Student: The target is a PD-(D/E)XK endonuclease-like domain-containing protein from Devosia sp.

Target sequence: MIGLSLHALLQYLAPYEAGDRGDIADNALLQLLPAHPQYHQSIRDKALSILSGPDAKLLFGKNSRAELPIFVYGENDLNPIQIIGRVDRTIVSNDEVLLVDFKSNATPPASELHVSGPYLTQMGLYLRCGQKLFPEHKVSTALYWTSTQNLMMLSNELLLNTTSTFNIT

Starting binder: MSKEIKELLKKIVKTAQTIIVAIQLEDDKKLKKAIKRLKKLLKEIKEAMKRQGASEQLRNIYNSFMKPLELVLERLSR

Predicted structure:
């Protein structure tokens, strides 16, 4: 709930000028989180901090697009079209693609070796699907930990090993 | 589902993915080509559904996946 509101606010505020974002954020939070006004200031301040931070040009700049849907056709006759997820940011530059997902855990892991199994599986599936979608690009992935405002690159080797038993077609 | 319909669904999914990628890469030539191909595939699967009859499962797939795609295609086509 709070993490989803922060992610939505980041996506909504990115096109606006820095000086306008504060008031726009306050109004947006009345719609996003009307029942919990006690959290509005902290979410607003976090969003503004991220949008003015060192990673903002990468994450929200001209080469970045929001919400890349990932879906596949499976051999399961009961549910043959499956939605894998939505990548928060896709950054295309030259012959590279970076897939980024936002995570709002209060205490993020210190390194990729301590990232939870479910998160590594999710990002590994994004990597495998991304490599098929962008065969002429070098595809890489990252987690952005909003609580600490830290961009954590994930190694392709780790993700491919984690998802080695999955059959992506 | 019939083998014909399964093969058409596979092609529809791949072509939809191509459209999404073409938008991400700002590749207008690839986008126009993929839009034409998807329109053709959607017409083919509708004809197949009419000839063979549509199960409840197939009608659900049509309404949840293919119908939204048709709306997006109308907006992308000029």
């Amino acid at each position: 709930m709070i993490g989803l509101s922060l992610h939505a606010l980041l996506q909504y505020l990115a096109p606006y000028e820095a000086g306008d974002r504060g008031d726009i954020a306050d109004n947006a939070l009345l719609q996003l989180l009307p029942a919990h006004p006690q959290y509005h200031q902290s979410i607003r301040d976090k969003a503004l901090s991220i949008l003015s931070g060192p990673d903002a040009k990468l994450l929200f700049g001209k080469n970045s697009r929001a919400e890349l849907p990932i879906f596949v056709y499976g051999e399961n006759d009961l549910n043959p079209i499956q939605i894998i997820g939505r990548v928060d940011r896709t950054i295309v530059s030259n012959d590279e693609v970076l897939l980024v997902d936002f995570k709002s855990n209060a205490t993020p892991p210190a390194s990729e070796l301590h990232v939870s199994g479910p998160y590594l599986t999710q990002m590994g599936l994004y990597l495998r699907c991304g490599q098929k979608l962008f065969p002429e690009h070098k595809v890489s992935t990252a987690l952005y930990w909003t609580s600490t405002q830290n961009l954590m690159m994930l190694s392709n080797e780790l993700l491919l090993n984690t998802t080695s038993t999955f059959n992506i077609t | 589902m019939s083998k014909e319909i399964k093969e058409l669904l596979k092609k529809i999914v791949k072509t939809a993915q191509t459209i999404i990628v073409a938008i991400q890469l700002e590749d207008d030539k690839k986008l126009k080509k993929a839009i034409k191909r998807l329109k053709k595939l959607l017409k083919e699967i509708k004809e197949a559904m009419k000839r063979q009859g549509a199960s409840e499962q197939l009608r659900n797939i049509y309404n949840s996946f293919m119908k939204p795609l048709e709306l997006v295609l109308e907006r992308l086509s000029r």

All structures and binding effects here are computational predictions, with no experimental measurements behind them.

Do the binder replacements Q24A and K39E leave predicted affinity intact?

Tutor: Predicted affinity actually increases, so this mutant becomes the baseline. In helix 1, Q24 lies against the target's R65, L68 and F134. A24 keeps only F134, while binder I20 gains L68. A smaller side chain may let the helix settle closer. Position 39, in helix 2, has no lasting target contact either way, though its share of the gain cannot be separated.

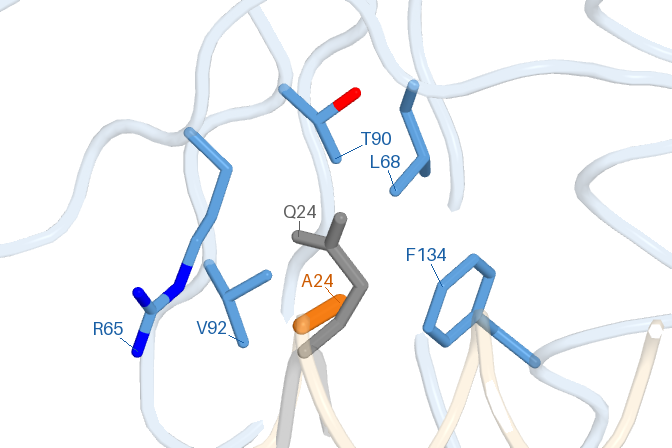
Q24A near target R65, L68 and F134, with the old side chain gray, the new one orange and target residues blue. In every panel, a dashed line is a polar contact in that particular model; some don't hold up in repeat predictions, and the text doesn't count them.

Student: Are A24F and Q57L predicted to strengthen the binder's hold?

Tutor: No, modelled binding gets much weaker, and the baseline stands. F24 adds the target's R65, L68 and T90, but L57, in helix 3, loses glutamine's hydrogen bonds to the target backbone at D77 and L78. Binder K6 also loses its salt bridge to D77, and V13 leaves V72 and Y73. The bulky ring may lever helix 1 away, and leucine's side chain cannot hydrogen-bond.

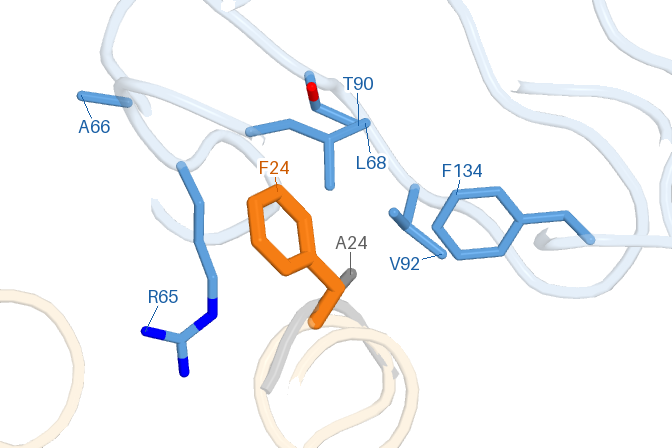
A24F beside target R65, L68, T90 and F134.

Student: In your opinion, do I23L and S64V push predicted affinity up or down?

Tutor: Up, and both enter the baseline. In helix 1, L23 only grazes the target's R65, and the backbone hydrogen bond with that residue passes from I23 to A24. Position 64, in helix 3, makes no consistent contact before or after. These small changes do not clearly explain the gain.

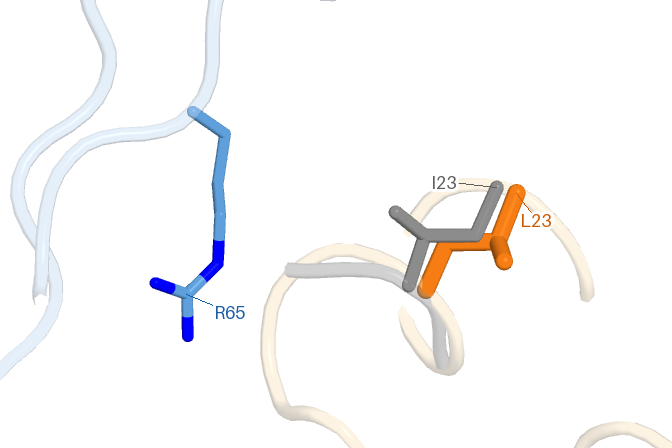
I23L next to target R65.

Student: Does predicted affinity survive E26I and Q57N?

Tutor: No, it drops, so neither is kept. Isoleucine at loop position 26 still touches the target's R65 but cannot form glutamate's salt bridge. The shorter N57 keeps the hydrogen bond to the target's D77 backbone and loses the one to L78. Either loss could account for the decline.

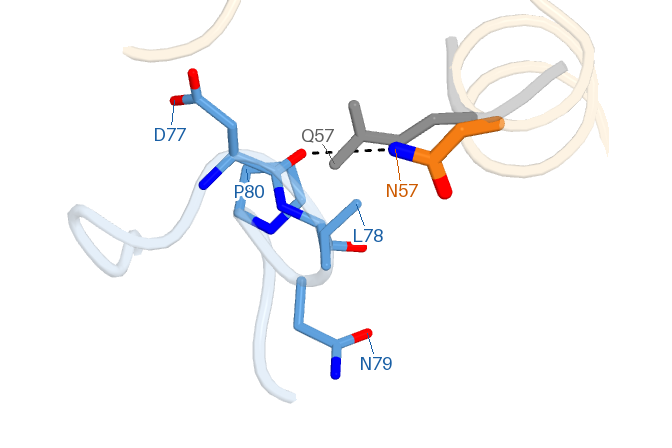
Q57N near target D77, L78, N79 and P80.

Student: Do K10Y and A16V, both in helix 1, tighten the modelled binding?

Tutor: No, it weakens greatly, and we keep the baseline. K10 rests on the target's Y73 and pairs with E75, whereas the uncharged Y10 holds neither. V16 touches the target's F71 as alanine does, but binder Q17 and I20 lose that ring. Losing the charge pair and disturbing the fit around F71 are both plausible causes.

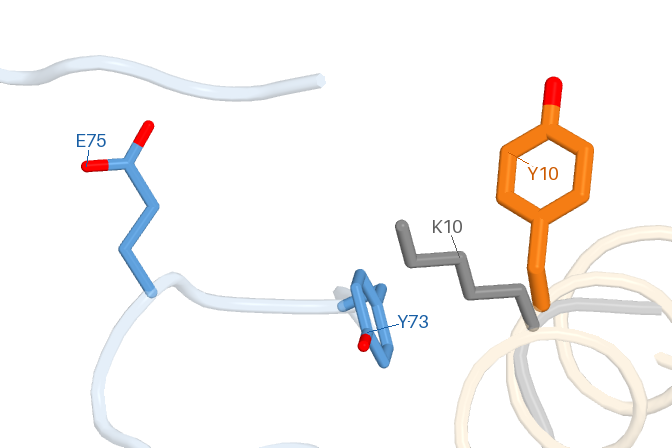
K10Y with target Y73 and E75.

Student: Which way do K6V, Q17K and I20W move predicted affinity?

Tutor: Sharply down, so the mutant is dropped. It cannot be placed reliably on the target, which leaves only the old helix 1 contacts to reason from. K6 pairs with the target's D77, Q17 hydrogen-bonds to the F71 backbone, and I20 nestles against L68, P69 and F71. Valine removes a charge, lysine brings one near greasy residues, and tryptophan may be too large.

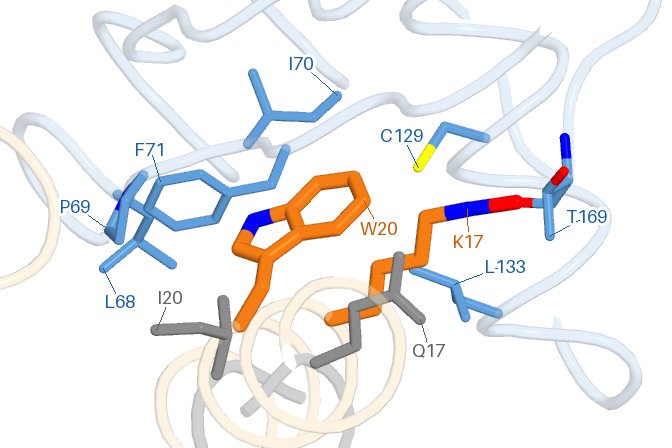
I20W and Q17K among target L68, P69, F71 and L133.

Student: Do L23T and I61V preserve predicted affinity?

Tutor: No, it falls, and the baseline stays. T23 skims the target's R65 just as leucine does, while V61, in helix 3, keeps P80 and adds I81. The contacts do not explain this result, although both residues offer less hydrophobic surface and favor helices less than those they replace.

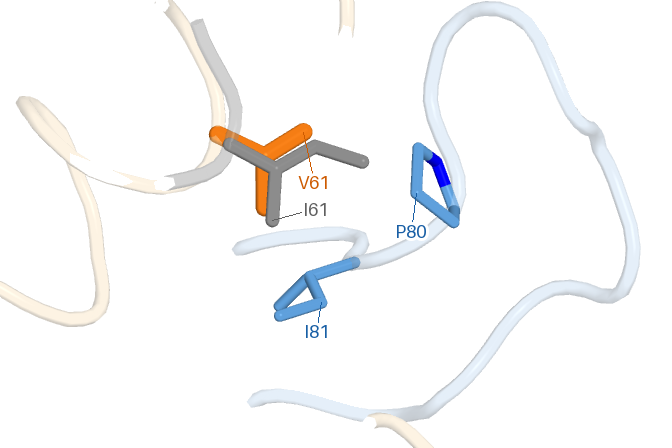
I61V beside target P80 and I81.

Student: Is a firmer hold expected from I20L and E26D?

Tutor: No, predicted binding is far weaker, so both are discarded. L20 keeps the target's L68 but exchanges P69 and F71 for I70. D26 retains the salt bridge to R65 without glutamate's additional packing. The binder shifts, and its K6, K10 and V13 lose D77, Y73 and F71 respectively. Side-chain shape and length seem to matter even when the chemistry is conserved.

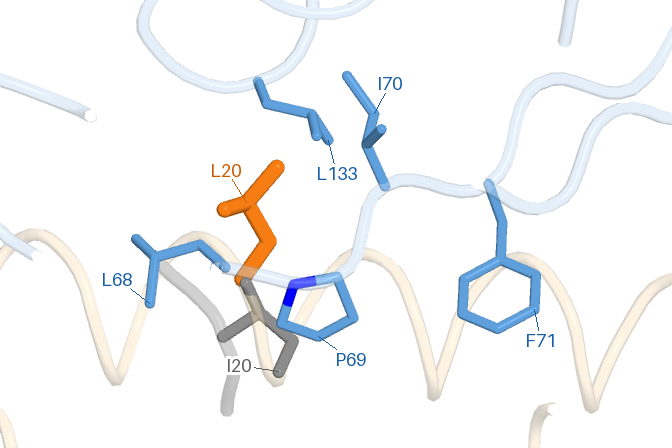
I20L near target L68, P69, I70 and F71.

Student: I'd welcome your view on whether V64S and P68Y raise or lower predicted affinity.

Tutor: They raise it, giving a new baseline. Neither old helix 3 residue holds the target steadily. Now the restored S64 meets the target's Q82, and Y68 covers P69, I70 and F71. Tyrosine suits this hydrophobic strand, and removing proline may also steady the helix. The binder repositions: its K6 and K10 let go of D77 and Y73, Q17 hydrogen-bonds to the T169 backbone, and I20 gains I70 and L133.

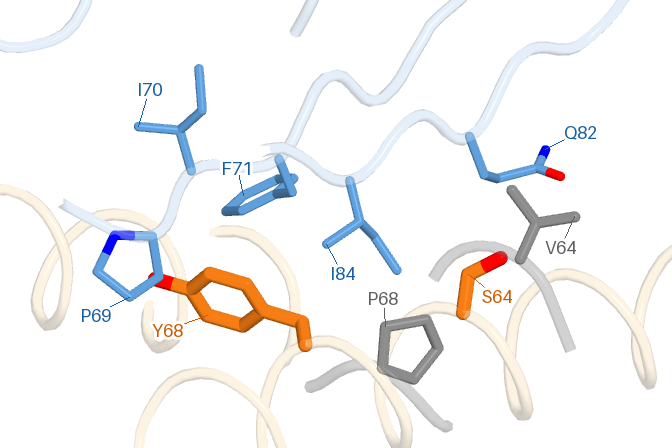
P68Y and V64S near target P69, I70, F71 and Q82, with the old binder overlaid on the new pose.

Student: Does predicted affinity stay intact with V13I, A16I and I20M?

Tutor: It actually rises, and all three helix 1 replacements carry forward. I13 keeps the target's Y73 and T169 but gives up F71, which I16 touches with a larger side chain than alanine's. M20 retains I70, F71 and L133 and also reaches C129. Together they probably fill this hydrophobic surface better, with flexible methionine extending farther than isoleucine.

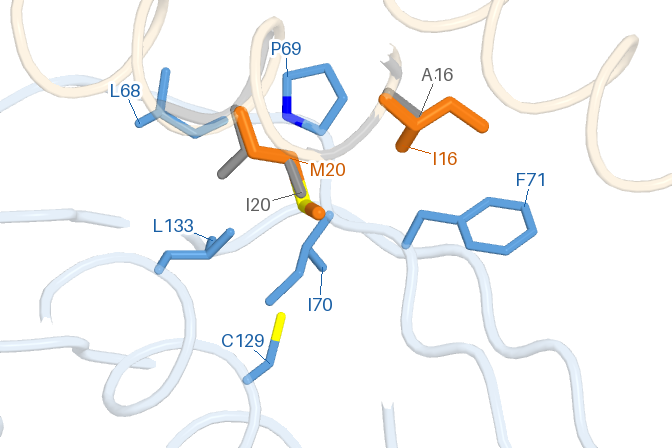
I20M and A16I against target I70, F71, C129 and L133.

Student: Do I13L and L76V strengthen predicted binding?

Tutor: No, it stays roughly where it is, and so does the baseline. L13 keeps the target's Y73 and trades T169 for F71, apparently an even exchange between similar side chains. Position 76, in helix 3, has no persistent target contact in either form.

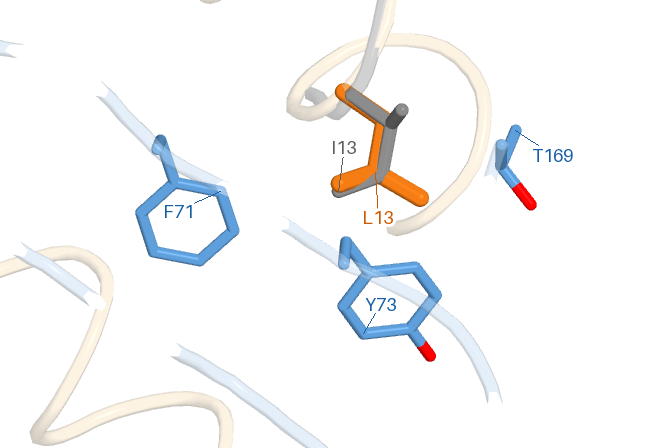
I13L with target F71, Y73 and T169.

Student: Do L23F and L71F send predicted affinity up or down?

Tutor: Neither direction, it seems, so the leucines remain. Binder L23 by now lies on the target's L68 and P69, and phenylalanine adds E67. In helix 3, the new ring at 71 keeps P69 and I84 and adds G85 and R86. Binder R75 gains a salt bridge to E67, while K67 loses I84. Both sites appear to have room for a ring without needing one.

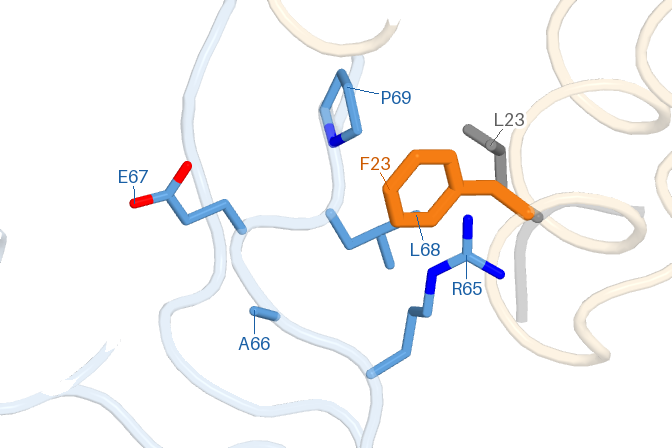
L23F along target E67, L68 and P69.

Student: Is predicted affinity maintained with I13M, I61K and F65D?

Tutor: No, it drops steeply, and none is kept. M13 exchanges the target's T169 for F71 and V72, and K61 moves from Q82 to L78. In helix 3, binder F65 sits against the target's F71, but D65 merely brushes L78 and N79. The binder shifts, breaking the hydrogen bonds of its Q17 and A24. A charge is probably a poor substitute for a ring beside F71, though the other replacements may contribute.

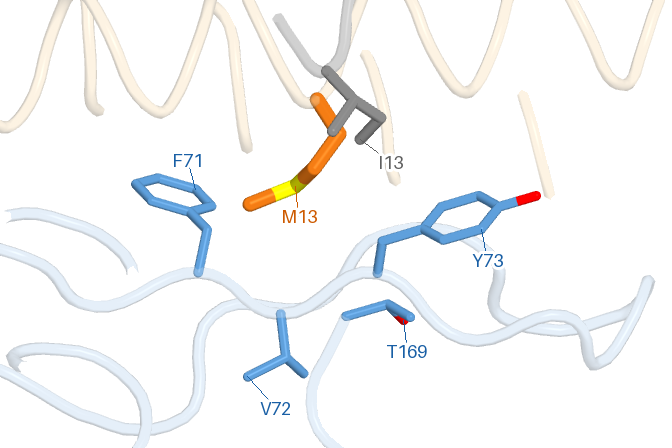
I13M near target F71, V72, Y73 and T169.

Student: Do F65Y and E74R improve the predicted hold?

Tutor: No, it gets weaker, leaving the baseline unchanged. Y65 still meets the target's F71. However, E74 in helix 3 forms a salt bridge with the target's R86, and R74 finds no stable partner. Binder Q57 and I61 also lose P80 and Q82. Charge reversal is the likelier cause, but tyrosine's added hydroxyl cannot be ruled out.

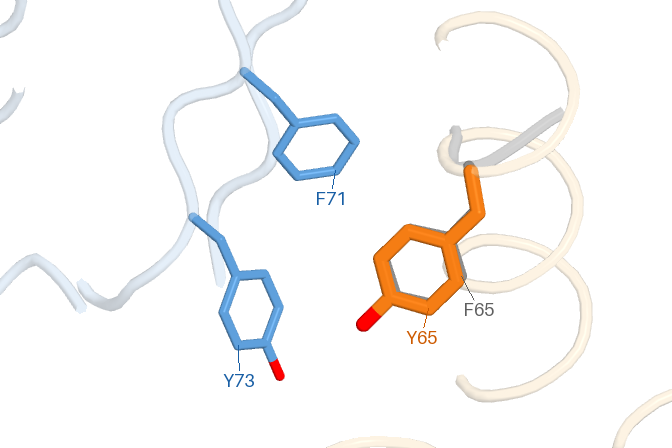
F65Y beside target F71 and Y73.

Student: What is your opinion of Y68F and R75Y: predicted affinity up or down?

Tutor: Neither, apparently, so the baseline holds. F68 still covers the target's P69, I70 and F71, without tyrosine's hydrogen bond to the P69 backbone. Y75, in helix 3, loses arginine's hydrogen bond to the A66 backbone, keeps L68 and P69, and adds E67. This suggests that packing matters more here than those bonds.

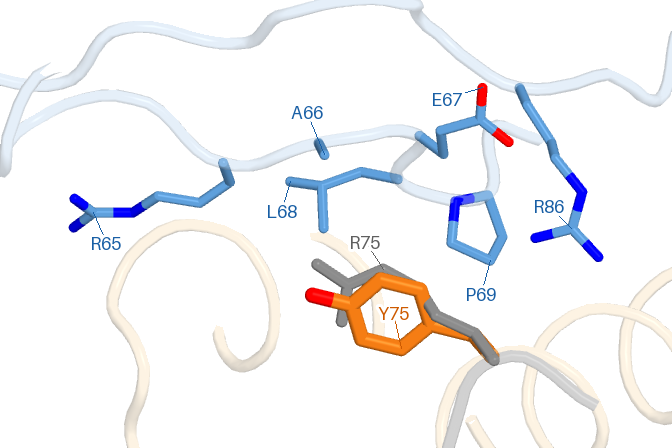
R75Y near target A66, E67, L68 and P69.

Student: Do Y68Q and L71N leave predicted affinity intact?

Tutor: No, it falls a long way, and both are rejected. Q68 loses the target's I70 and F71 and makes only glancing contacts nearby, while N71 leaves P69 and I84 and just grazes R86. The binder moves, its M20 losing F71 and C129 and its Q17 losing the bond to T169. Polar amides seem unable to replace the hydrophobic cover around P69.

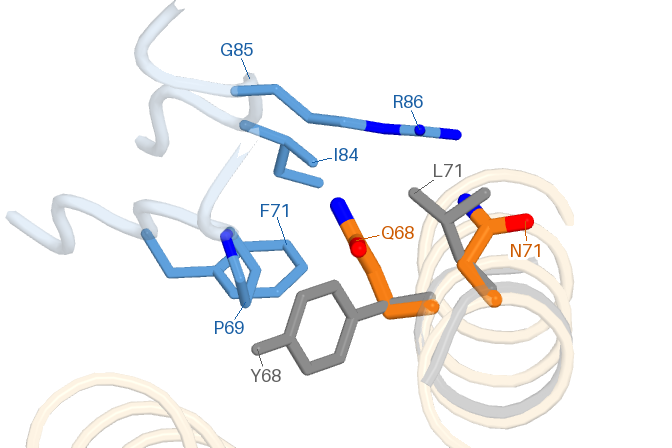
Y68Q and L71N near target P69, F71, I84 and R86, with the old binder overlaid on the new pose.

Student: Which design comes out best overall?

Tutor: The baseline carrying V13I, A16I, I20M, I23L, Q24A, K39E and P68Y, with position 64 back at serine. It is predicted to bind far better than the starting binder, and its interface is modelled with confidence.

Final binder: MSKEIKELLKKIIKTIQTIMVALALEDDKKLKKAIKRLEKLLKEIKEAMKRQGASEQLRNIYNSFMKYLELVLERLSR

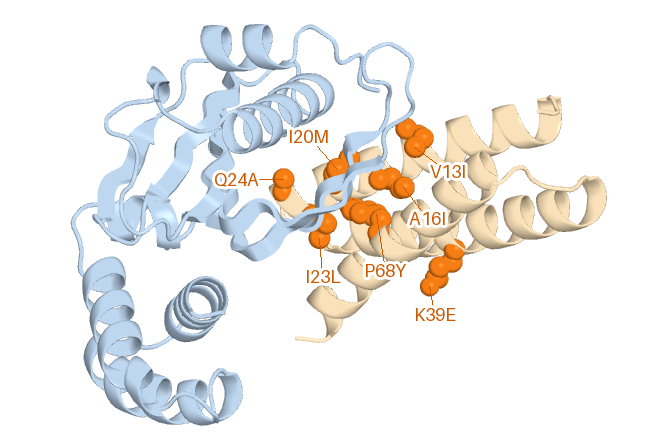
The final complex, with the target pale blue, the binder pale orange and side chains that differ from the start as orange spheres.

Student: So what does this target want from a binder?

Tutor: The predictions favor hydrophobic cover from two helices over the target's strand from L68 to Y73 and the neighboring C129, L133 and F134. In binder helix 1, that means isoleucine or leucine at 13, isoleucine at 16, methionine at 20, leucine or phenylalanine at 23, and a small residue at 24. In helix 3, it means phenylalanine at 65, an aromatic ring at 68, and leucine or phenylalanine at 71.

Around that core, they favor binder Q17 bonding to the target's T169 backbone, and glutamates at 26 and 74 facing the target's R65 and R86. They disfavor mutants with tryptophan or leucine at 20, a bulky ring at 24, charges at 61 and 65, amides at 68 and 71, or a lost acid at 26 or 74. Since every mutant combines replacements, these preferences for single positions remain inferences.